Reading the interface between a nanobody and a DUF2203 protein

The surface this nanobody covers joins a helical face, rich in alanine and leucine, to a short strand and nearby loops carrying both charged and nonpolar side chains. It belongs to the target, a DUF2203 family protein from Actinomycetota.

Target sequence: MSEEEEKPIRHFSAEEANALLPSVAPLVEELRDAHALMEERQDEVTESIPTNGGGAVHREFREATSRAAKALGGLEELGLVVRDPSSGLVDFPAVREGQEVFLCWRLGEPSVAWFHPPETGFAGREPL

Starting nanobody: EVQLVESGGGLVQAGGSLRLSCVASGIGSKLLNMAWYRQPPGNERDWVATIILADTDYADSVKGRFTVSRDNAKNTLYLQMNSLEPEDTATYYCWDKNLRIWGQGTLVTVSS

Co-folded model of the target and the binder:
């Protein structure tokens, strides 16, 4: 079994999640921006006929992918679940009334103020 | 909940090819950070390959023979296995590193 499988899931209180936002928000913003660039360059690579492999578009794609992967890794090291890079949606694993839930935050929201059970996702989120 | 279901395993002769699939069902996984592992009979699970967004990495023993990819429209992770050897015989598992969930596994048997 890998070391990752043996690590316990970090559970956050609402207070802990909100205290982490100054660290989380820049990573989510970087992930959103790099992921958008990655997808844009991937579309251009797929649709274009490059004159000689590797041009600037391919280099930009690789660089954007590396930036996005690094930001994703940083969020995962903090214990977050990244739901949607495009909208900047992340979840903090939590326990509420003895049940596993997620505290939900999307880039642009002023605080971690919502939760949802695993089965409903963002669409089913409720105020804390 | 997210469930991962592998398929595509089977019996194949050495030198052959096989493509495994890992389908994510349920709400909440876009397969952003995934890995393939394998467990040979009587042994521990070994890392095979990782895909993080578009970046891939492979164990030395499979480099050049195996390719991991993802089809976002189908929410499916693939492992293309070429030039199979008897040492590749194992149960293959997909792993979602972000959600820390395993699939149930699919058996690959490579005969000489």
């Amino acid at each position: 079994m890998s070391e990752e499988e043996e690590k316990p899931i970090r559970h956050f209180s609402a207070e802990e999640a909100n205290a982490l936002l100054p660290s989380v928000a820049p990573l989510v913003e970087e992930l959103r921006d790099a992921h958008a660039l990655m997808e844009e360059r991937q579309d251009e690579v797929t649709e274009s006929i490059p004159t000689n492999g590797g041009g600037a578009v391919h280099r930009e794609f690789r660089e954007a992918t590396s930036r996005a992967a690094k930001a994703l890794g940083g969020l995962e090291e903090l214990g977050l679940v990244v739901r949607d890079p495009s909208s900047g949606l992340v979840d903090f694993p939590a326990v509420r009334e003895g049940q596993e839930v997620f505290l939900c935050w999307r880039l642009g929201e002023p605080s971690v103020a919502w939760f949802h059970p695993p089965e409903t996702g963002f669409a089913g989120r409720e105020p804390l | 909940e997210v469930q991962l279901v592998e398929s595509g395993g089977g019996l194949v002769q050495a030198g052959g090819s096989l493509r495994l699939s890992c389908v994510a069902s349920g709400i909440g996984s876009k397969l952003l950070n995934m890995a393939w592992y394998r467990q040979p009979p009587g042994n521990e699970r070994d890392w095979v390959a990782t895909i993080i967004l578009a970046d891939t990495d492979y164990a030395d023993s499979v480099k050049g023979r195996f390719t991991v990819s993802r089809d976002n429209a189908k929410n499916t992770l693939y492992l293309q296995m070429n030039s199979l050897e008897p040492e590749d015989t194992a149960t293959y598992y997909c792993w979602d590193k972000n959600l820390r969930i395993w699939g149930q596994g699919t058996l690959v048997t490579v005969s000489s």

The structures and binding effects described here, however believable, are computed and not measured. Residues are numbered sequentially along each chain, without an antibody numbering scheme. Each step makes one or more swaps in the binder and is compared with the running best, initially the starting nanobody.

1. Q: Binder Asn33 in CDR1 hydrogen-bonds to target Glu76, while Asp55 in CDR2 grazes target Thr65, Ser66 and Ala69. What comes of N33R+D55Y? A: The modelled interface holds about level, and the starting design stays. Arg33 forms a salt bridge with Glu76, and Tyr55 lies against the helical residues the aspartate only skimmed. The cost of stripping water from these groups may offset the added contact.

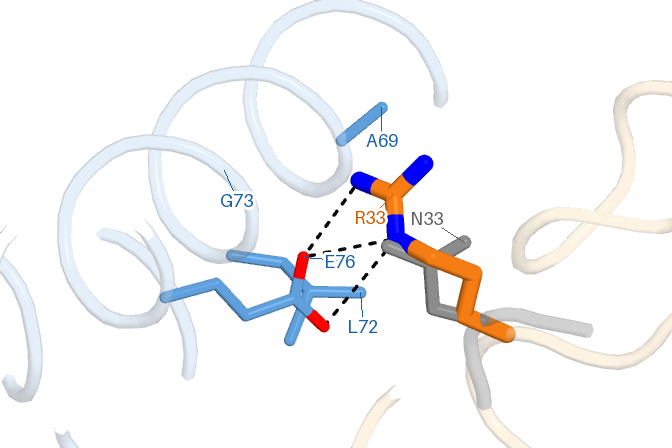
N33R beside target Leu72 and Glu76, with the old side chain gray, the new one orange and target residues blue. Here and below, any dashes link polar atoms that lie close in one sampled model; the text follows the consensus of the predictions, so the two can differ.

2. Q: Binder Asn98 in CDR3 touches target Glu76 and Val81 and hydrogen-bonds to the backbone of Leu80 and Val82. How does N98Q, one methylene longer, fare? A: The modelled interface improves, making this the running best. Gln98 gives up the Leu80 bond, keeps the others of these contacts and also rests against Val82. Binder Leu53 trades target Ala69 for His35, and binder Ala54 reaches target Met38. The longer amide probably lets the nanobody settle more comfortably.

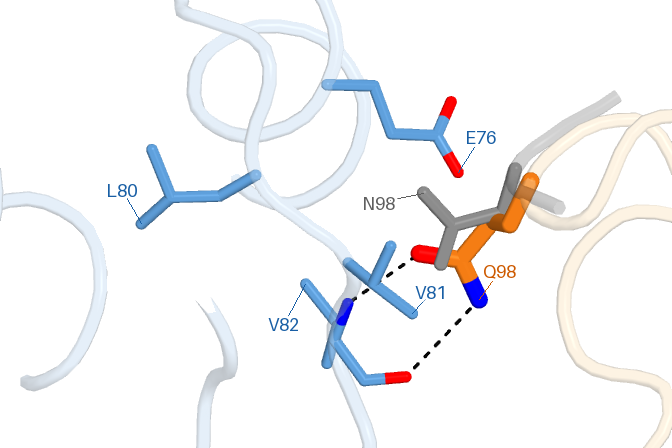
N98Q with target Glu76, Leu80, Val81 and Val82.

3. Q: Binder Ala54 in CDR2 sits against target Met38 and Phe61, and Leu99 in CDR3 brushes target Val81 and Arg83. What does A54G+L99Y do? A: The modelled interface deteriorates sharply. Gly54 only skims target Thr65. Tyr99 leans on Arg83 and hydrogen-bonds to it, but binder Gly28 loses its backbone bond to that arginine. Either the missing methyl or the intruding ring could be responsible.

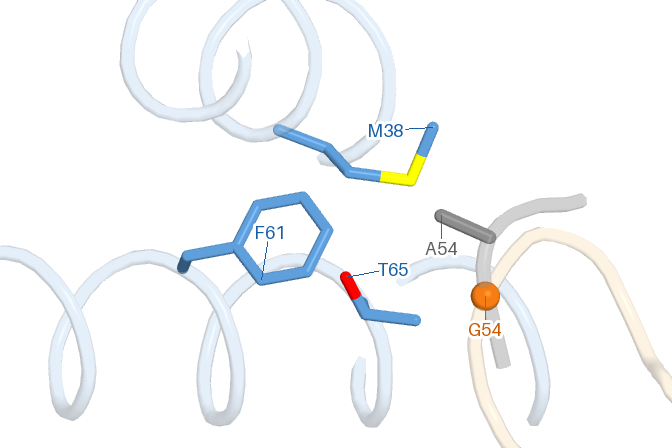
A54G with target Met38, Phe61 and Thr65.

4. Q: Binder Leu53 in CDR2 nestles among target His35, Met38, Ala68 and Leu72, beside Ala54 on Met38 and Phe61. Binder Arg100 in CDR3 touches target Glu6 and Ile9 and bonds to the Lys7 backbone. What follows from L53I+A54H+R100E? A: There is a large deterioration, and the nanobody can no longer be placed reliably. Altered shapes in CDR2 may fit badly, and Glu100 may be repelled by the target's acidic N-terminus, but the causes cannot be separated.

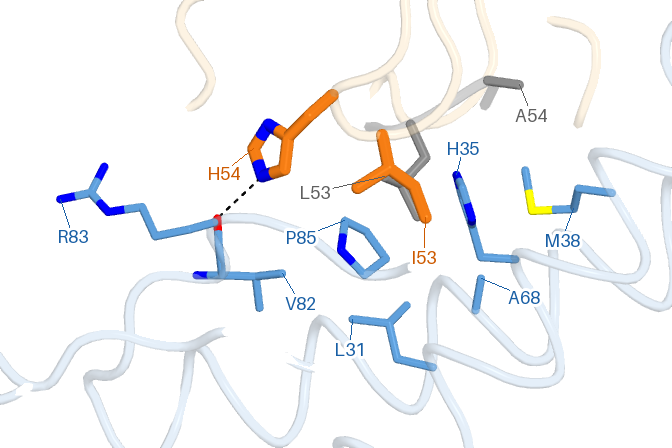
L53I+A54H with target residues including Leu31, His35, Met38 and Ala68.

5. Q: Binder Leu99 makes only glancing contact with target Val81 and Arg83. What happens with L99W alone? A: The modelled interface deteriorates greatly. Trp99 lies against Arg83, while binder Gly28 loses its bond there and binder Leu53 and Ala54 lose target His35 and Met38, respectively. The Gly28 bond also vanished with Tyr99, suggesting that a ring here disturbs how Arg83 meets CDR1.

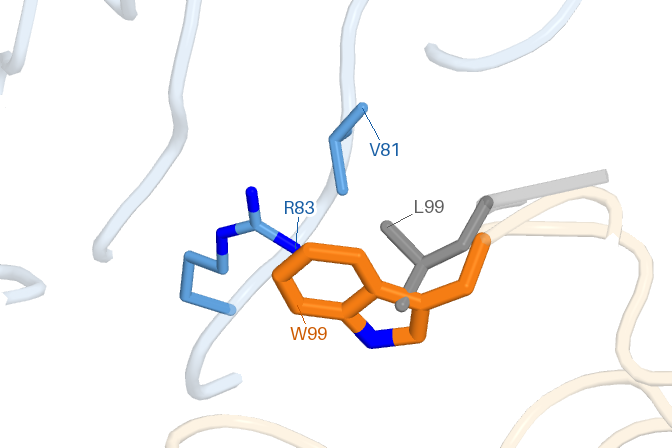
L99W with target Val81 and Arg83.

6. Q: Binder Leu53 occupies the patch formed by target His35, Met38, Ala68 and Leu72. How does the aromatic swap L53F compare? A: It makes the modelled interface deteriorate markedly. Phe53 keeps those partners and adds target Leu31, Ala69 and Pro85, yet binder Ala54 leaves target Met38 and binder Gln98 leaves target Val81. The ring may wedge its neighbours away, so touching more residues need not mean fitting better.

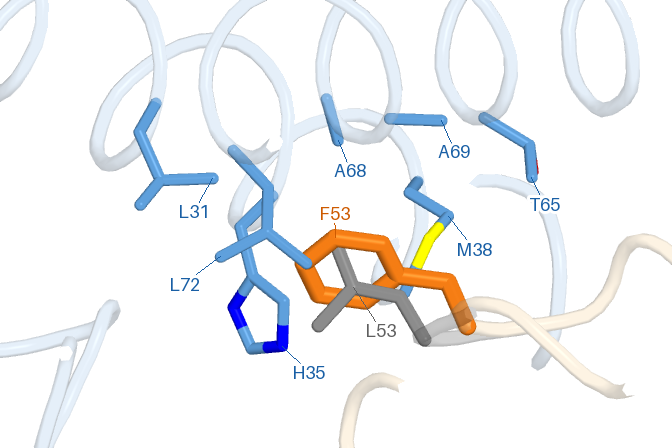
L53F among target Leu31, His35, Met38, Ala68 and Leu72.

7. Q: Binder Ile52 in CDR2 rests on target Ala69, Leu53 sits in its helical patch, and Trp95 in CDR3 grazes target Glu6. Where does I52E+L53W+W95N lead? A: The modelled interface deteriorates severely, with no dependable binding arrangement. A charge and a bulky indole on this largely nonpolar face are plausible causes, though neither is tested alone.

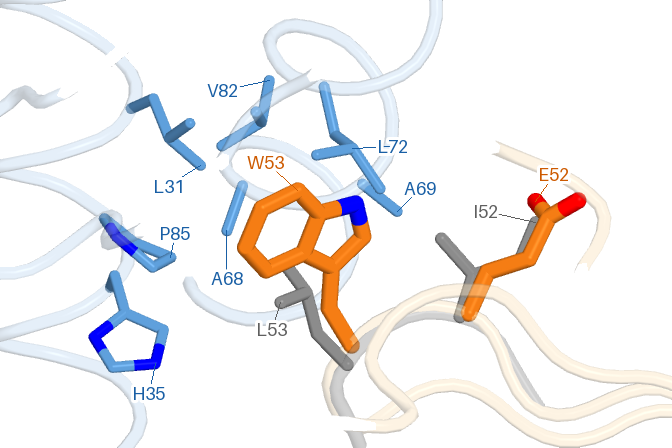
I52E+L53W, with the variant laid onto the earlier design's pose, near target His35, Ala69 and Leu72.

8. Q: In CDR1, binder Ile27 touches target Thr120, and the Gly28 backbone bonds to target Arg83. What is the effect of I27M+G28A? A: The modelled interface deteriorates. Ala28 preserves the backbone bond, but Met27 only brushes target Glu119 and Thr120. Flexible methionine may sit less firmly on this loop than branched isoleucine, although the alanine could contribute too.

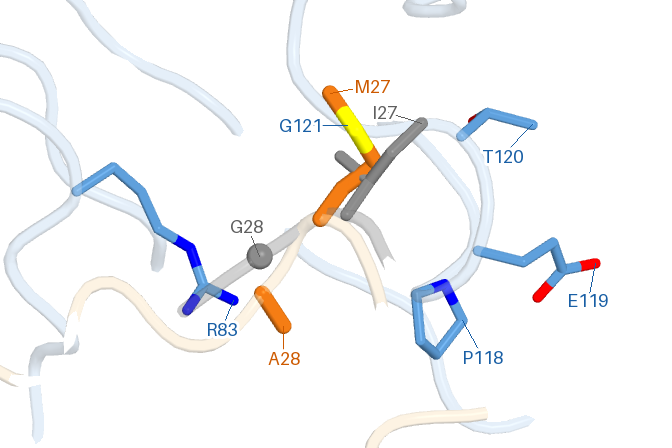
I27M+G28A with target Arg83 and the loop from Pro118 to Gly121.

9. Q: Binder Ile52 contacts target Ala69, and Arg100 lies along target Glu6, Lys7 and Ile9. How does the complex respond to I52W+R100Y? A: The modelled interface deteriorates heavily, and the nanobody docks differently. Trp52 now meets target Val81 and Arg83, while Tyr100 meets target His35, Glu39 and Gln42. The original arrangement may have trouble housing one or both rings.

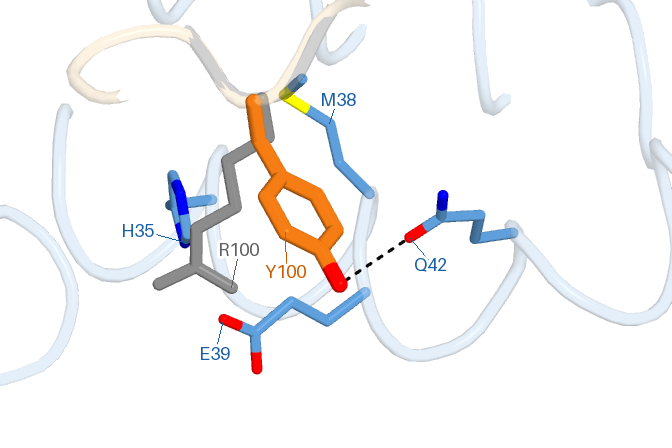
R100Y, with the old binder laid onto the new pose, near target His35, Met38, Glu39 and Gln42.

10. Q: Binder Trp95 lightly brushes target Glu6. What does the much smaller side chain of W95T bring? A: The modelled interface is essentially unchanged, and the running best keeps its tryptophan. Thr95 finds no lasting partner on the target, so the indole's fleeting contact probably contributes little.

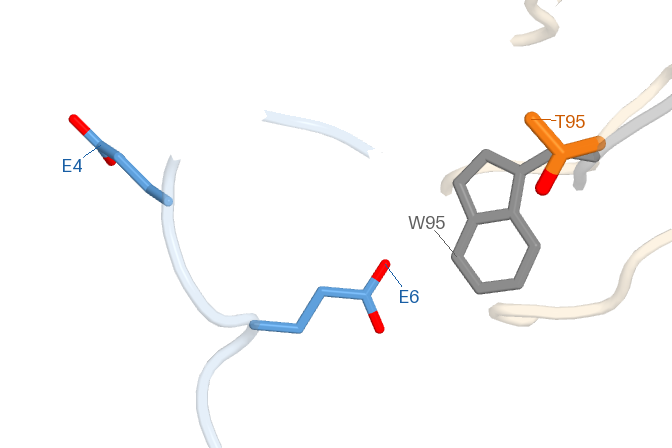
W95T near target Glu4 and Glu6.

11. Q: Binder Gln98 lies against target Glu76, Val81 and Val82, bonding to the Val82 backbone. What about Q98S, also polar but shorter? A: A steep deterioration of the modelled interface follows. Ser98 bonds to Glu76 but lets go of the strand, and CDR2 loses target Met38 and Phe61. Asparagine and glutamine both reach the strand backbone, an anchor that serine seems too short to supply.

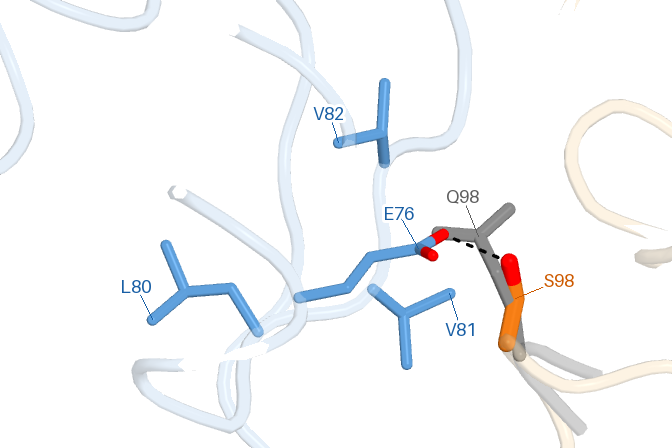
Q98S with target Glu76, Leu80, Val81 and Val82.

12. Q: Binder Ile52 sits on target Ala69. How does its isomer perform in I52L? A: With leucine, the modelled interface deteriorates. Leu52 adds target Leu72, but binder Leu53 loses target His35 and Met38, and binder Ala54 also loses Met38. Moving the branch point apparently shifts the loop at its neighbours' expense.

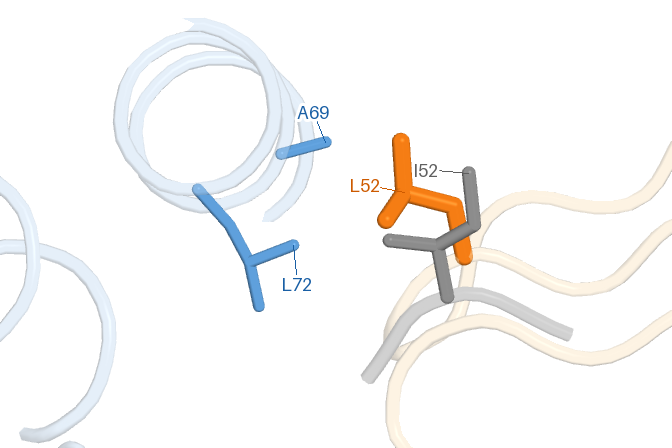
I52L with target Ala69 and Leu72.

13. Q: Binder Leu32 in CDR1 rests against target Val82 and Pro85. What is the result of L32A? A: The modelled interface deteriorates drastically, and the nanobody's position becomes uncertain. Since this is the only swap, the leucine is probably a key hydrophobic anchor that a methyl group cannot replace.

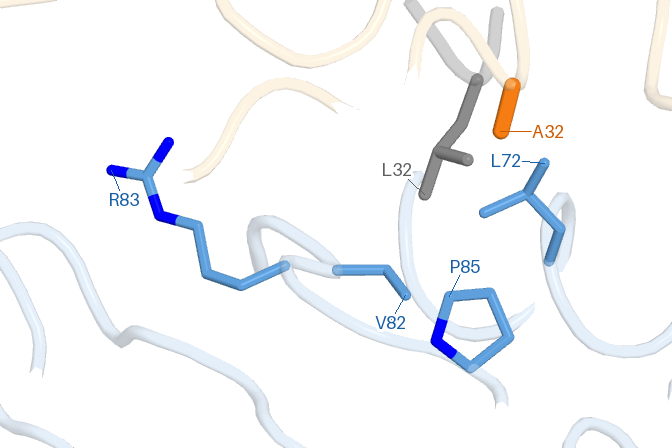
L32A with target Leu72, Val82, Arg83 and Pro85.

14. Q: Binder Lys30 in CDR1 forms a salt bridge with target Asp84, Leu32 covers target Val82 and Pro85, and Arg100 holds the target's N-terminal stretch. What does K30R+L32R+R100S produce? A: Here the modelled interface deteriorates badly, leaving no trustworthy placement. Given step 13, a charge in place of Leu32 is a likely culprit, though the other swaps may share the blame.

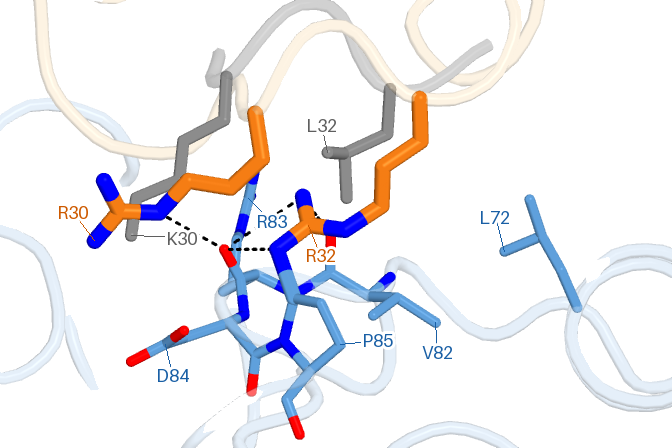
K30R+L32R with target Val82, Arg83, Asp84 and Pro85.

15. Q: Binder Lys30 pairs with target Asp84, while Lys97 in CDR3 has no stable partner. How does K30E+K97R turn out? A: The modelled interface improves, and both swaps enter the running best. Glu30 lies against target Arg83 and forms a salt bridge with it, Arg97 grazes target Glu4, and binder Leu32 gains target Leu72. The charge reversal may work because the target offers opposite charges side by side, but its share of the gain is not isolated.

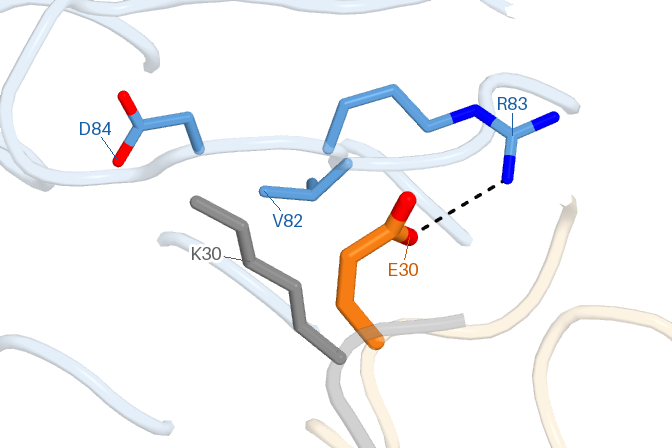
K30E with target Val82, Arg83 and Asp84.

16. Q: Binder Leu53 still contacts target His35, Met38, Ala68 and Leu72. What does L53F do now that Glu30 and Arg97 are present? A: The modelled interface deteriorates, though less steeply than in step 6. Phe53 makes the same extra contacts, and binder Trp95 and Arg97 engage target Glu4, but binder Ala54 again loses target Met38. The repetition supports the idea that the ring crowds this patch.

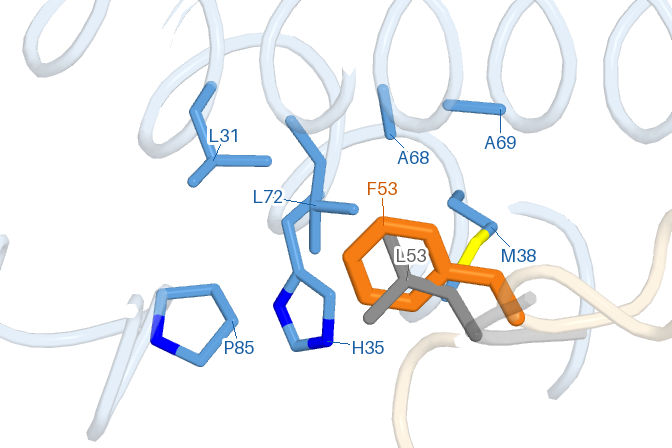
L53F with target residues including His35, Met38, Leu72 and Pro85.

17. Q: Binder Gly28 bonds through its backbone to target Arg83, Asn33 touches and bonds to target Glu76, and Asp55 rests on target Thr65. What comes of G28Q+N33H+D55L? A: The modelled interface improves, and all three swaps are carried forward. Gln28 keeps the Arg83 bond, bonds backbone to backbone with target Pro118, and bonds to the target Gly121 backbone. Binder Ile27 moves from target Glu119 and Thr120 to Pro118, while His33 and Leu55 keep their predecessors' partners. A firmer hold on the target loop is a plausible reason, but no swap can be credited alone.

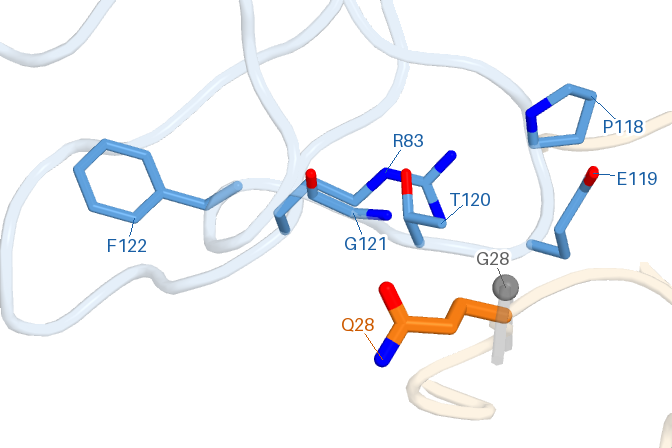
G28Q with target Arg83 and the loop from Pro118 to Phe122.

The overall best design carries G28Q+K30E+N33H+D55L+K97R+N98Q. Its modelled interface is greatly improved over the start and is predicted with confidence.

Final nanobody: EVQLVESGGGLVQAGGSLRLSCVASGIQSELLHMAWYRQPPGNERDWVATIILALTDYADSVKGRFTVSRDNAKNTLYLQMNSLEPEDTATYYCWDRQLRIWGQGTLVTVSS

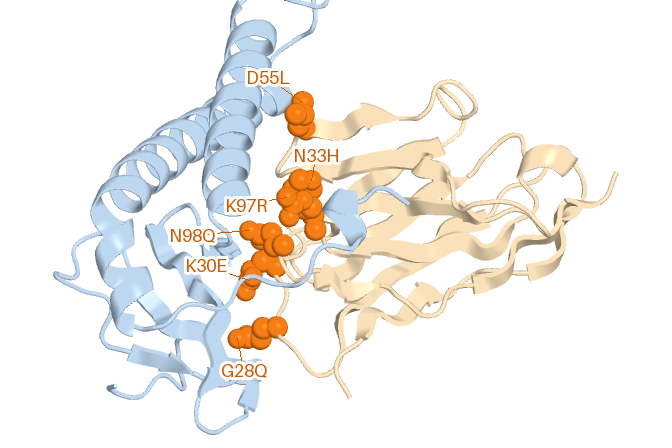
The final complex, with the target pale blue, the binder pale orange and side chains that differ from the start as orange spheres.

For this target, the predictions favor closely fitted aliphatic side chains at the core. Binder Leu32 covers target Val82 and Pro85, Ile52 sits on target Ala69, and Leu53 fits against target His35, Ala68 and Leu72. At binder position 98 they favor glutamine, an amide long enough to rest on target Val81 and Val82 while bonding to the strand backbone.

Around that core, the favored design has polar partners, although these arrive in groups and their separate worth is uncertain. Binder Glu30 and the Gln28 backbone hold target Arg83, Gln28 also reaches the target's Pro118 loop, His33 bonds to target Glu76, and Arg97 pairs with target Glu4. Binder Ala54 and Arg100 are reasonable to keep, since every variant replacing either fares much worse, always alongside other swaps. Position 95 appears to tolerate a smaller residue.

The predictions argue against shrinking binder Leu32 or Gln98, rebranching Ile52, and placing aromatic rings at 53 or 99. A new contact deserves suspicion when neighbouring residues lose their hold on target Met38 or Arg83 in exchange.